# Fitting a minibinder to a bacterial nucleotidyltransferase domain

A greasy surface studded with polar groups poses a chemical problem: a binder must bury the hydrocarbon without stranding charges or hydrogen-bonding groups away from water. The target here, a bacterial polymerase beta nucleotidyltransferase domain-containing protein, offered such a site, with leucines, isoleucines and aromatic rings set among charged side chains.

Target sequence: MIRRYQGKLSKILKENRVVLVYLFGSEARGASHKESDVDIGVLFTKKVNPKDYLKLEGKLISFFSEIYPKKEINIVNLNISSPLLKQVAILEGKILYQKSDLIRILFQIQTLHKYEDYLHLSNIYNQFLDLKLKTL

Starting binder, 71 residues: SDEMRDELIAIAQNAKSKEEAKAGFLRVVKKENKKQGIKEPSPYQQQAIQIHTVVFGSIYELVQKEKAAAQ

Predicted starting complex, target first:
Amino acid sequence: MIRRYQGKLSKILKENRVVLVYLFGSEARGASHKESDVDIGVLFTKKVNPKDYLKLEGKLISFFSEIYPKKEINIVNLNISSPLLKQVAILEGKILYQKSDLIRILFQIQTLHKYEDYLHLSNIYNQFLDLKLKTL
Amino acid sequence: SDEMRDELIAIAQNAKSKEEAKAGFLRVVKKENKKQGIKEPSPYQQQAIQIHTVVFGSIYELVQKEKAAAQ
Repeated sequence: MIRRYQGKLSKILKENRVVLVYLFGSEARGASHKESDVDIGVLFTKKVNPKDYLKLEGKLISFFSEIYPKKEINIVNLNISSPLLKQVAILEGKILYQKSDLIRILFQIQTLHKYEDYLHLSNIYNQFLDLKLKTL
Repeated sequence: SDEMRDELIAIAQNAKSKEEAKAGFLRVVKKENKKQGIKEPSPYQQQAIQIHTVVFGSIYELVQKEKAAAQ
């Protein structure tokens, strides 16, 4: 279903300054039914003024309602959501859109901030990311 | 450790799928835990390991994408 809208999806997400989208909840797990909610996690670019979030979320609700016409659309703003909700998106969600691999990886790493640096893995990730940034 | 770093770099470069890369990551983590005397990760550490595994899978995809672009 989402594939029919992929070109329109990318255009609308770019126009609304969205850089990352997760589908999660029952729809992502394949446990959906006709009246299931559809949870859509969106990450806006940092250039978006927080006062504009509700307006942009409203436009996204309208768009996703076209894709899932008989389901309730819940937009979760990942810029301001709880750490727990970000983890749910990462662990259970499916990527619907990403502007770049780097944006996705940096968002995933952000959710590790509440944990101690396990086995010093942050240093290893920084080395991967620093090398890629320098070669870009 | 330098050994763990080198093993993870090799996995990211050479694994044939994201699933293989994630499995290799978990093997390296288990080996490093054993070196440090950690036999069983706590439930809190297990949550962190799940997120770390997702991060490494995404790094694998980035590494593979850049290898393809260089060819």

All structures and binding outcomes were computed, and none was tested by experiment. Each design made a few swaps in the incumbent, the best binder so far. Swaps always name binder residues.

## 1. L8E and Q47M

L8, in the binder's first helix, rested against target I124. Q47, in its third, packed against and hydrogen-bonded to target Y115. Relative to the starting binder, the swaps made the predicted interaction much weaker.

No reliable pose emerged. A charge beside a greasy residue and the loss of a hydrogen-bonding amide were both plausible costs.

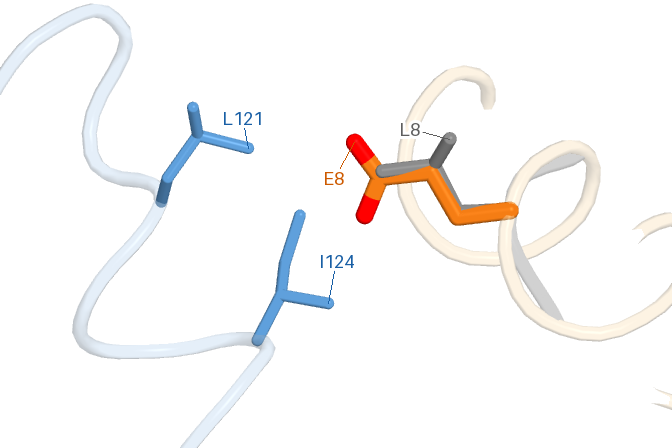
L8E, laid onto the incumbent's pose near target L121 and I124, with the old side chain gray, the new one orange and target residues blue. In every panel, a dashed line is a polar contact in that particular model; the discussion ignores those that don't recur across predictions.

## 2. I51Y and H52M

In the middle of the third helix, I51 touched target Q87, L112 and Y115. H52 lay against target L112, Y118, L121 and Y125, hydrogen-bonding to the last. With these swaps, predicted binding fell sharply.

The binder could not be placed with confidence. Tyrosine may have been too bulky at 51, though methionine's part was not separable.

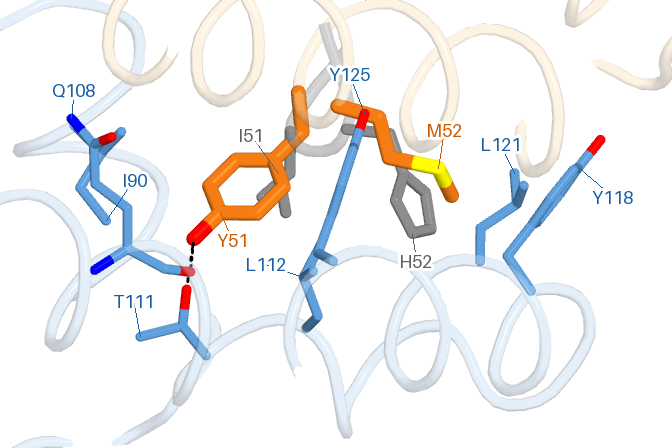
I51Y and H52M amid target I90, L112, Y118, L121 and Y125.

## 3. N33D and I51L

N33, in the second helix, hydrogen-bonded to target Y118, while I51 met target Q87, L112 and Y115. The pair made a better predicted binder, which became the incumbent.

D33 kept the hydrogen bond and also packed against Y118. L51 added target I90 and L91 to its neighbors. A carboxylate accepts hydrogen bonds well, and leucine branches farther from the backbone than isoleucine, so either could have improved the fit.

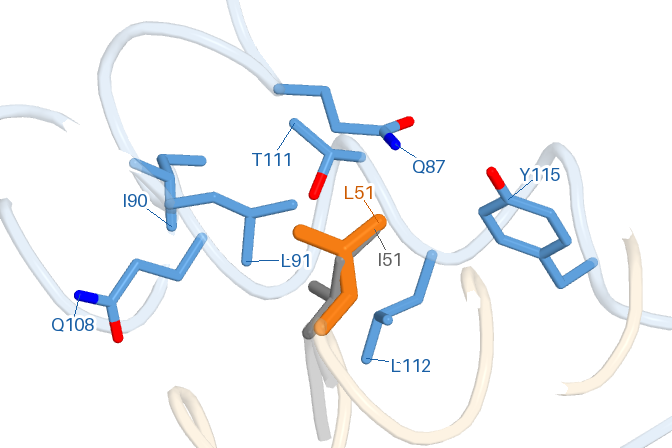
I51L among target Q87, I90, L91, L112 and Y115.

## 4. Q45L, Q50E and V54A

Along the third helix, Q45 leaned on target Y118, Q50 on target L91 and V54 on target I90. This design was expected to bind far less avidly than the incumbent.

Its pose was uncertain. Adding charge beside L91 while trimming hydrocarbon beside I90 may have spoiled that patch.

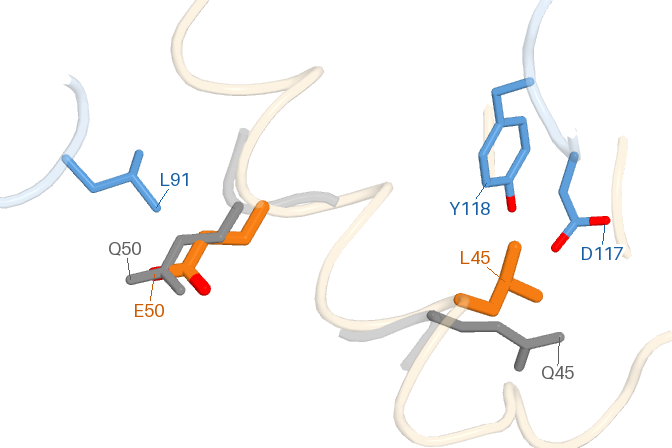
Q45L and Q50E near target L91, D117 and Y118.

## 5. Q45D, I59V and E66D

Q45 touched target Y118, I59 nestled against target Y125 and F128, and E66 formed a salt bridge with target K132. Shortening all three greatly weakened the modelled interaction.

D45 still met Y118 and D66 kept the salt bridge, but V59 only grazed Y125 and lost F128. Poorer packing at 59 was a likely contributor.

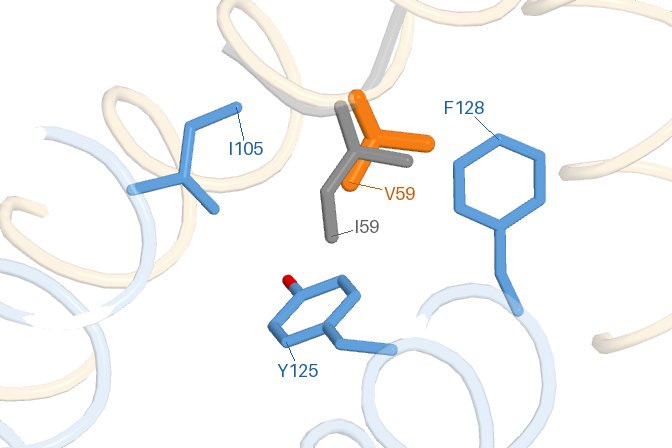
I59V beside target I105, Y125 and F128.

## 6. A12V, P41E and E66L

A12, in the first helix, touched target F128. P41, in a loop, brushed target Y118, and E66 paired with target K132. Computed binding dropped steeply.

V12 stayed against F128, but neither E41 nor L66 found a lasting partner. Losing the salt bridge may have hurt, as may replacing a loop-stiffening proline.

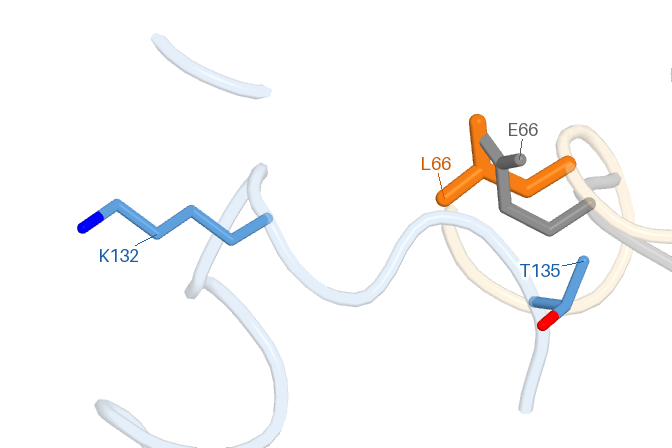
E66L near target K132 and T135.

## 7. Y44W, Q45M and S58D

Y44 lay against target Y115 and hydrogen-bonded to the backbone of target K114, and Q45 touched target Y118. S58 hydrogen-bonded to target R104 and Q108 beside I105. The swaps gave a much poorer predicted binder.

There was no dependable pose to inspect. Tryptophan lacks tyrosine's hydroxyl, and aspartate may have fitted badly in the serine's space.

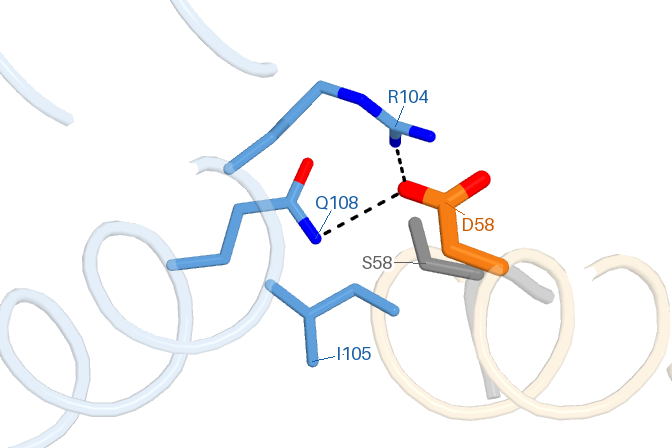
S58D beside target R104, I105 and Q108.

## 8. F25V and S58E

F25, in the second helix, packed against target L121, and S58 sat among target R104, I105 and Q108. This design was expected to hold the target far less tightly than the incumbent.

Again the placement was unreliable. Neither acid at 58 had appeared in a successful design, despite the nearby arginine, perhaps because the spot suited a small hydroxyl. Removing the F25 ring could also have loosened the binder's fold.

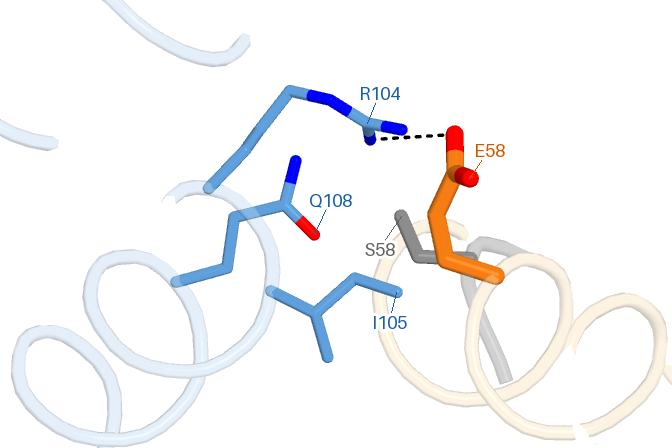
S58E beside target R104, I105 and Q108.

## 9. L8I and E66S

L8 now only skimmed target I124 and F128, while E66 held its salt bridge to target K132. The swaps made the predicted interaction weaker, though less drastically than the preceding ones.

I8 settled against I124, but S66 scarcely reached K132. The lost charge pair was a possible cost.

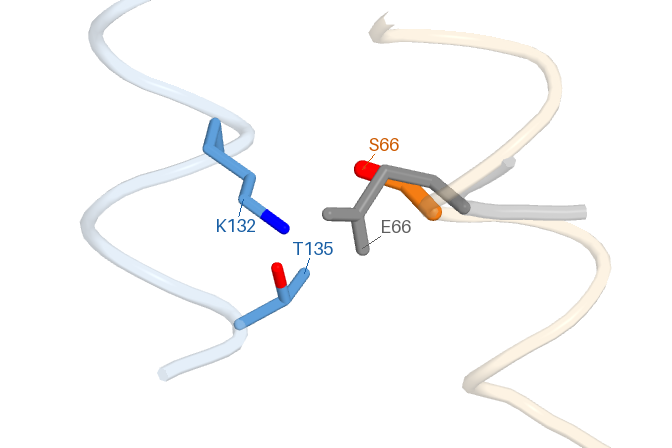
E66S near target K132 and T135.

## 10. I9V and A48I

I9, in the first helix, touched target F128, and A48, in the third, sat against target Y115 and Y118. Predicted binding went down a long way.

V9 retained F128. I48 kept only Y115, and binder Y44 lost its hydrogen bond to the target backbone. The larger side chain may have pushed this end of the helix out of position.

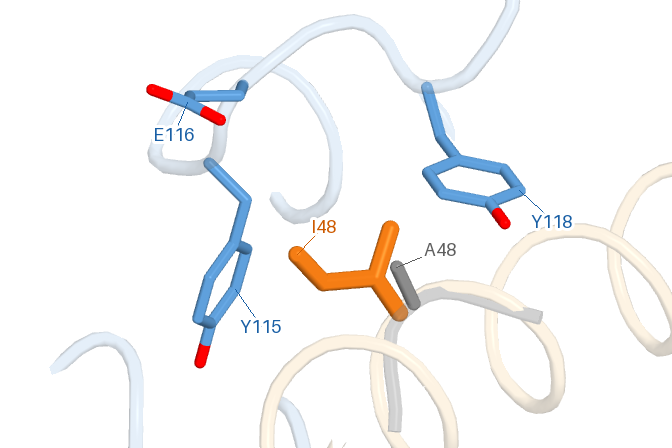
A48I beside target Y115, E116 and Y118.

## 11. Y44E and Q45W

Y44 engaged the target's K114 backbone and Y115 ring, and Q45 rested on target Y118. The result was a far poorer binder in the prediction.

E44 formed a salt bridge with K114 and still touched Y115, while W45 packed against and hydrogen-bonded to Y118. These attractive contacts did not explain the decline, although binder L51 did lose target L112.

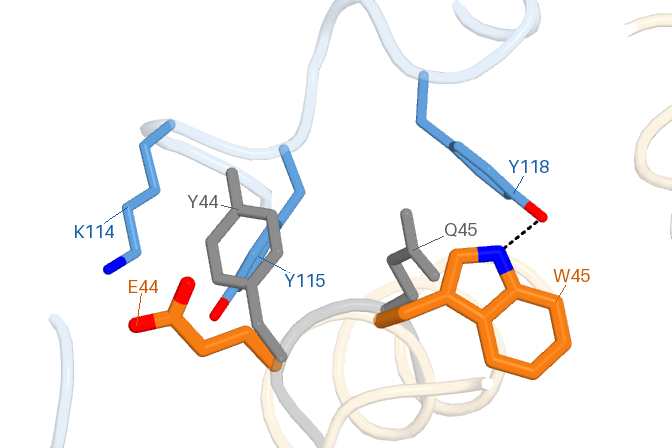
Y44E and Q45W against target K114, Y115 and Y118.

## 12. M4L and A48K

M4, in the first helix, touched target L121, and A48 lay against target Y115 and Y118. The design was expected to bind much less avidly than the incumbent.

No trustworthy pose resulted. Like isoleucine before it, lysine may have been too large for position 48.

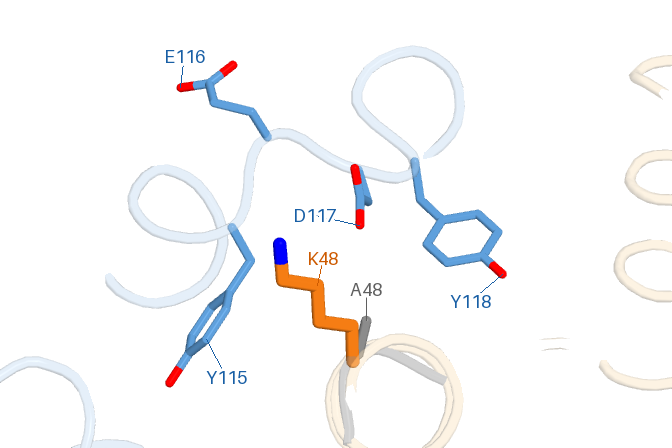
A48K near target Y115, E116, D117 and Y118.

## 13. D33A, I49V and I59T

D33 hydrogen-bonded to target Y118, I49 packed against that same ring, and I59 met target Y125 and F128. The swaps left the predicted interaction far weaker.

The pose was unresolved. Each swap shortened a side chain that touched an aromatic ring, so the losses may have added up.

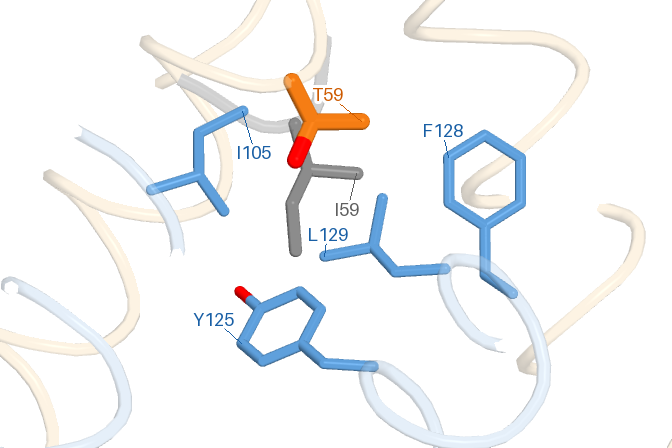
I59T near target I105, Y125, F128 and L129.

## 14. L51A and L62E

L51 was surrounded by target Q87, I90, L91, L112 and Y115. Farther along the helix, L62 touched target I105 and K132. Modelled binding fell heavily.

The binder found no well-defined placement. Alanine probably left a hollow at 51, and glutamate brought charge beside the greasy I105.

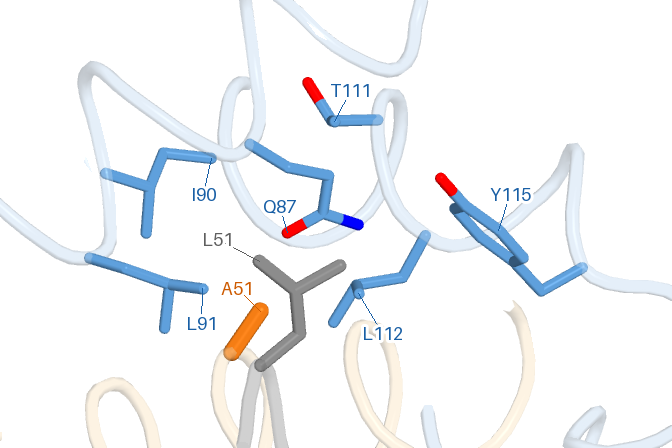
L51A among target Q87, I90, L91, L112 and Y115.

## 15. D33M and V55S

D33 hydrogen-bonded to target Y118, and V55, in the third helix, packed against target Q108, L112 and Y125. The pair made a much worse predicted binder.

No pose could be trusted. Methionine could not reproduce the carboxylate's hydrogen bond, and serine lacked valine's methyl groups for packing.

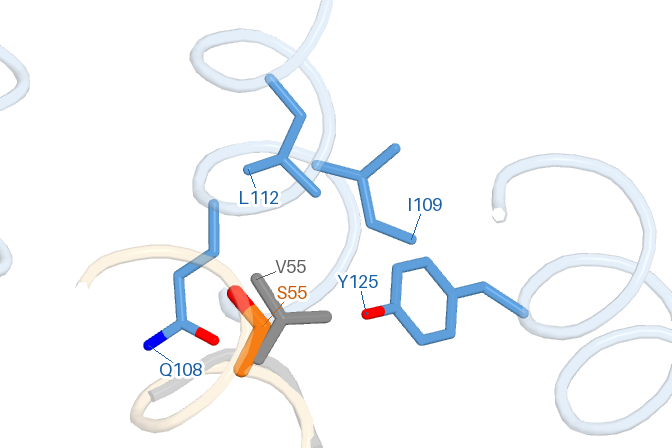
V55S, laid onto the incumbent's pose, near target Q108, I109, L112 and Y125.

## 16. M4E and V55T

M4 rested on target L121, and V55 on target Q108, L112 and Y125. This design was expected to bind more avidly than the incumbent, and replaced it.

E4 hydrogen-bonded to target H120. T55 kept valine's neighbors and added a hydrogen bond to Q108. Unlike serine, threonine supplies a hydroxyl while preserving valine's branched shape, which plausibly suited this partly polar spot. Either swap could have produced the gain.

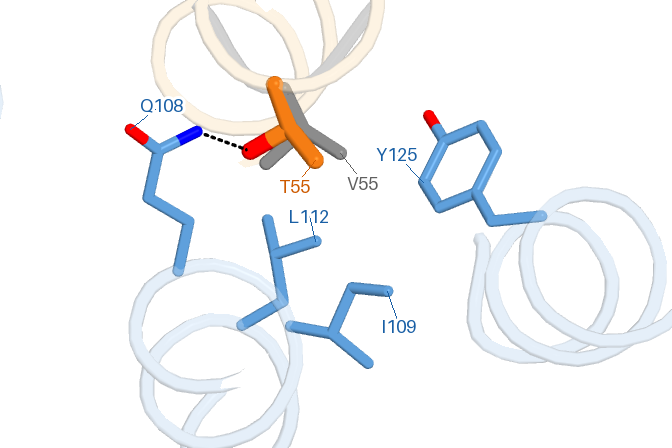
V55T among target Q108, I109, L112 and Y125.

## 17. A12F, Y44R and Q50K

A12 touched target F128, Y44 target Y115, and Q50 target L91. Together the swaps made the computed interaction much weaker.

F12 reached target F128 and K132, and K50 stayed on L91. R44 left Y115 for a salt bridge with target D117, and binder Q47 lost its hydrogen bond to Y115. The loosened hold on Y115 may have outweighed the new charge pair.

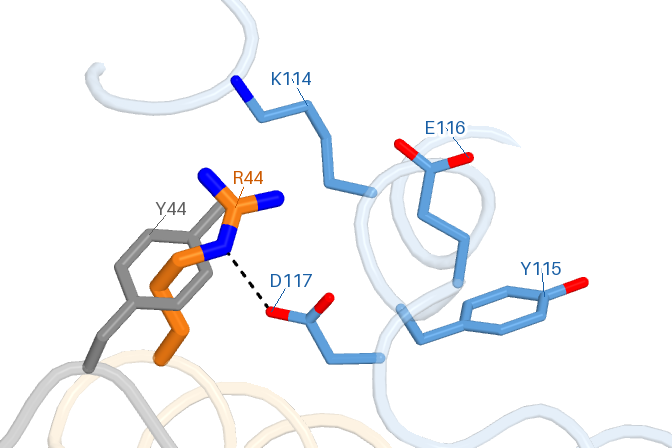
Y44R near target K114, Y115, E116 and D117.

## 18. A12F, E32H and H52L

A12 touched target F128, while E32, in the second helix, had no lasting partner. H52 packed among target L112, Y118, L121 and Y125, hydrogen-bonding to Y125 through both side chain and backbone. Predicted binding went up, and this design became the incumbent.

F12 spanned target F128 and L136, and H32 remained unengaged. L52 gave up the side-chain hydrogen bond but kept the backbone one and the same neighbors. Leucine may have suited this greasy pocket better than histidine, though the new ring at 12 could also have helped. Since A12F appeared in the previous design too, the decline there probably involved its companions.

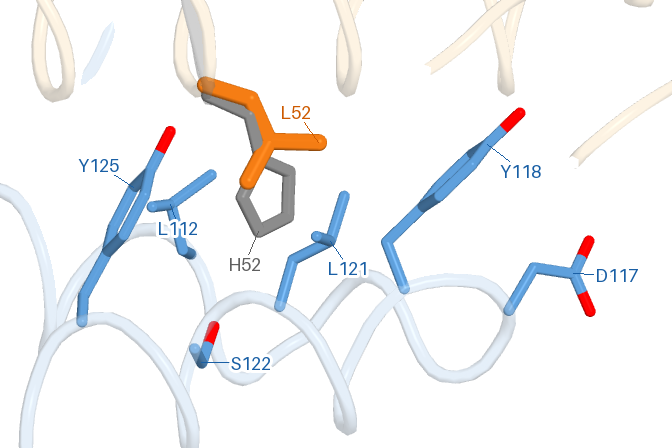
H52L among target L112, Y118, L121 and Y125.

## What this target wants from a binder

The best design was the last, carrying M4E, A12F, E32H, N33D, I51L, H52L and V55T. It had a confidently modelled interface and was predicted to bind far better than the starting binder.

Final sequence: SDEERDELIAIFQNAKSKEEAKAGFLRVVKKHDKKQGIKEPSPYQQQAIQLLTVTFGSIYELVQKEKAAAQ

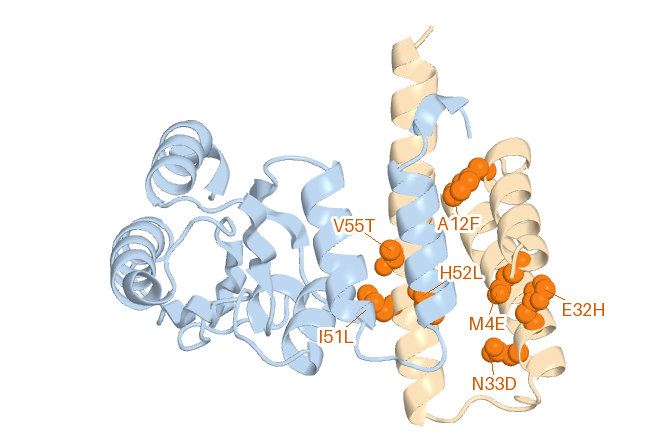
The final complex, with the target pale blue, the binder pale orange and side chains that differ from the start as orange spheres.

No swap was tested alone, so these preferences are inferences. The binder's third helix carried most of the interface. The predictions favored leucines at 51 and 52, around target L112, with isoleucine at 59 and leucine at 62 against target I105. From the first helix, phenylalanine at 12 could cover target F128 and L136.

Among polar binder residues, the predictions favored threonine at 55 and serine at 58 facing target Q108, aspartate at 33 facing target Y118, and glutamate at 4 facing target H120. They also favored keeping Y44, Q45 and the small A48 along the target's K114 to Y118 stretch. Binder E66 was best left alone, although it ended against target L133 and K134 without its earlier salt bridge.

The predictions disfavored designs with bulk at 48, acids at 58, smaller side chains at 59, or a much larger or smaller one at 51. A new salt bridge at 44 did not rescue either design that gained one.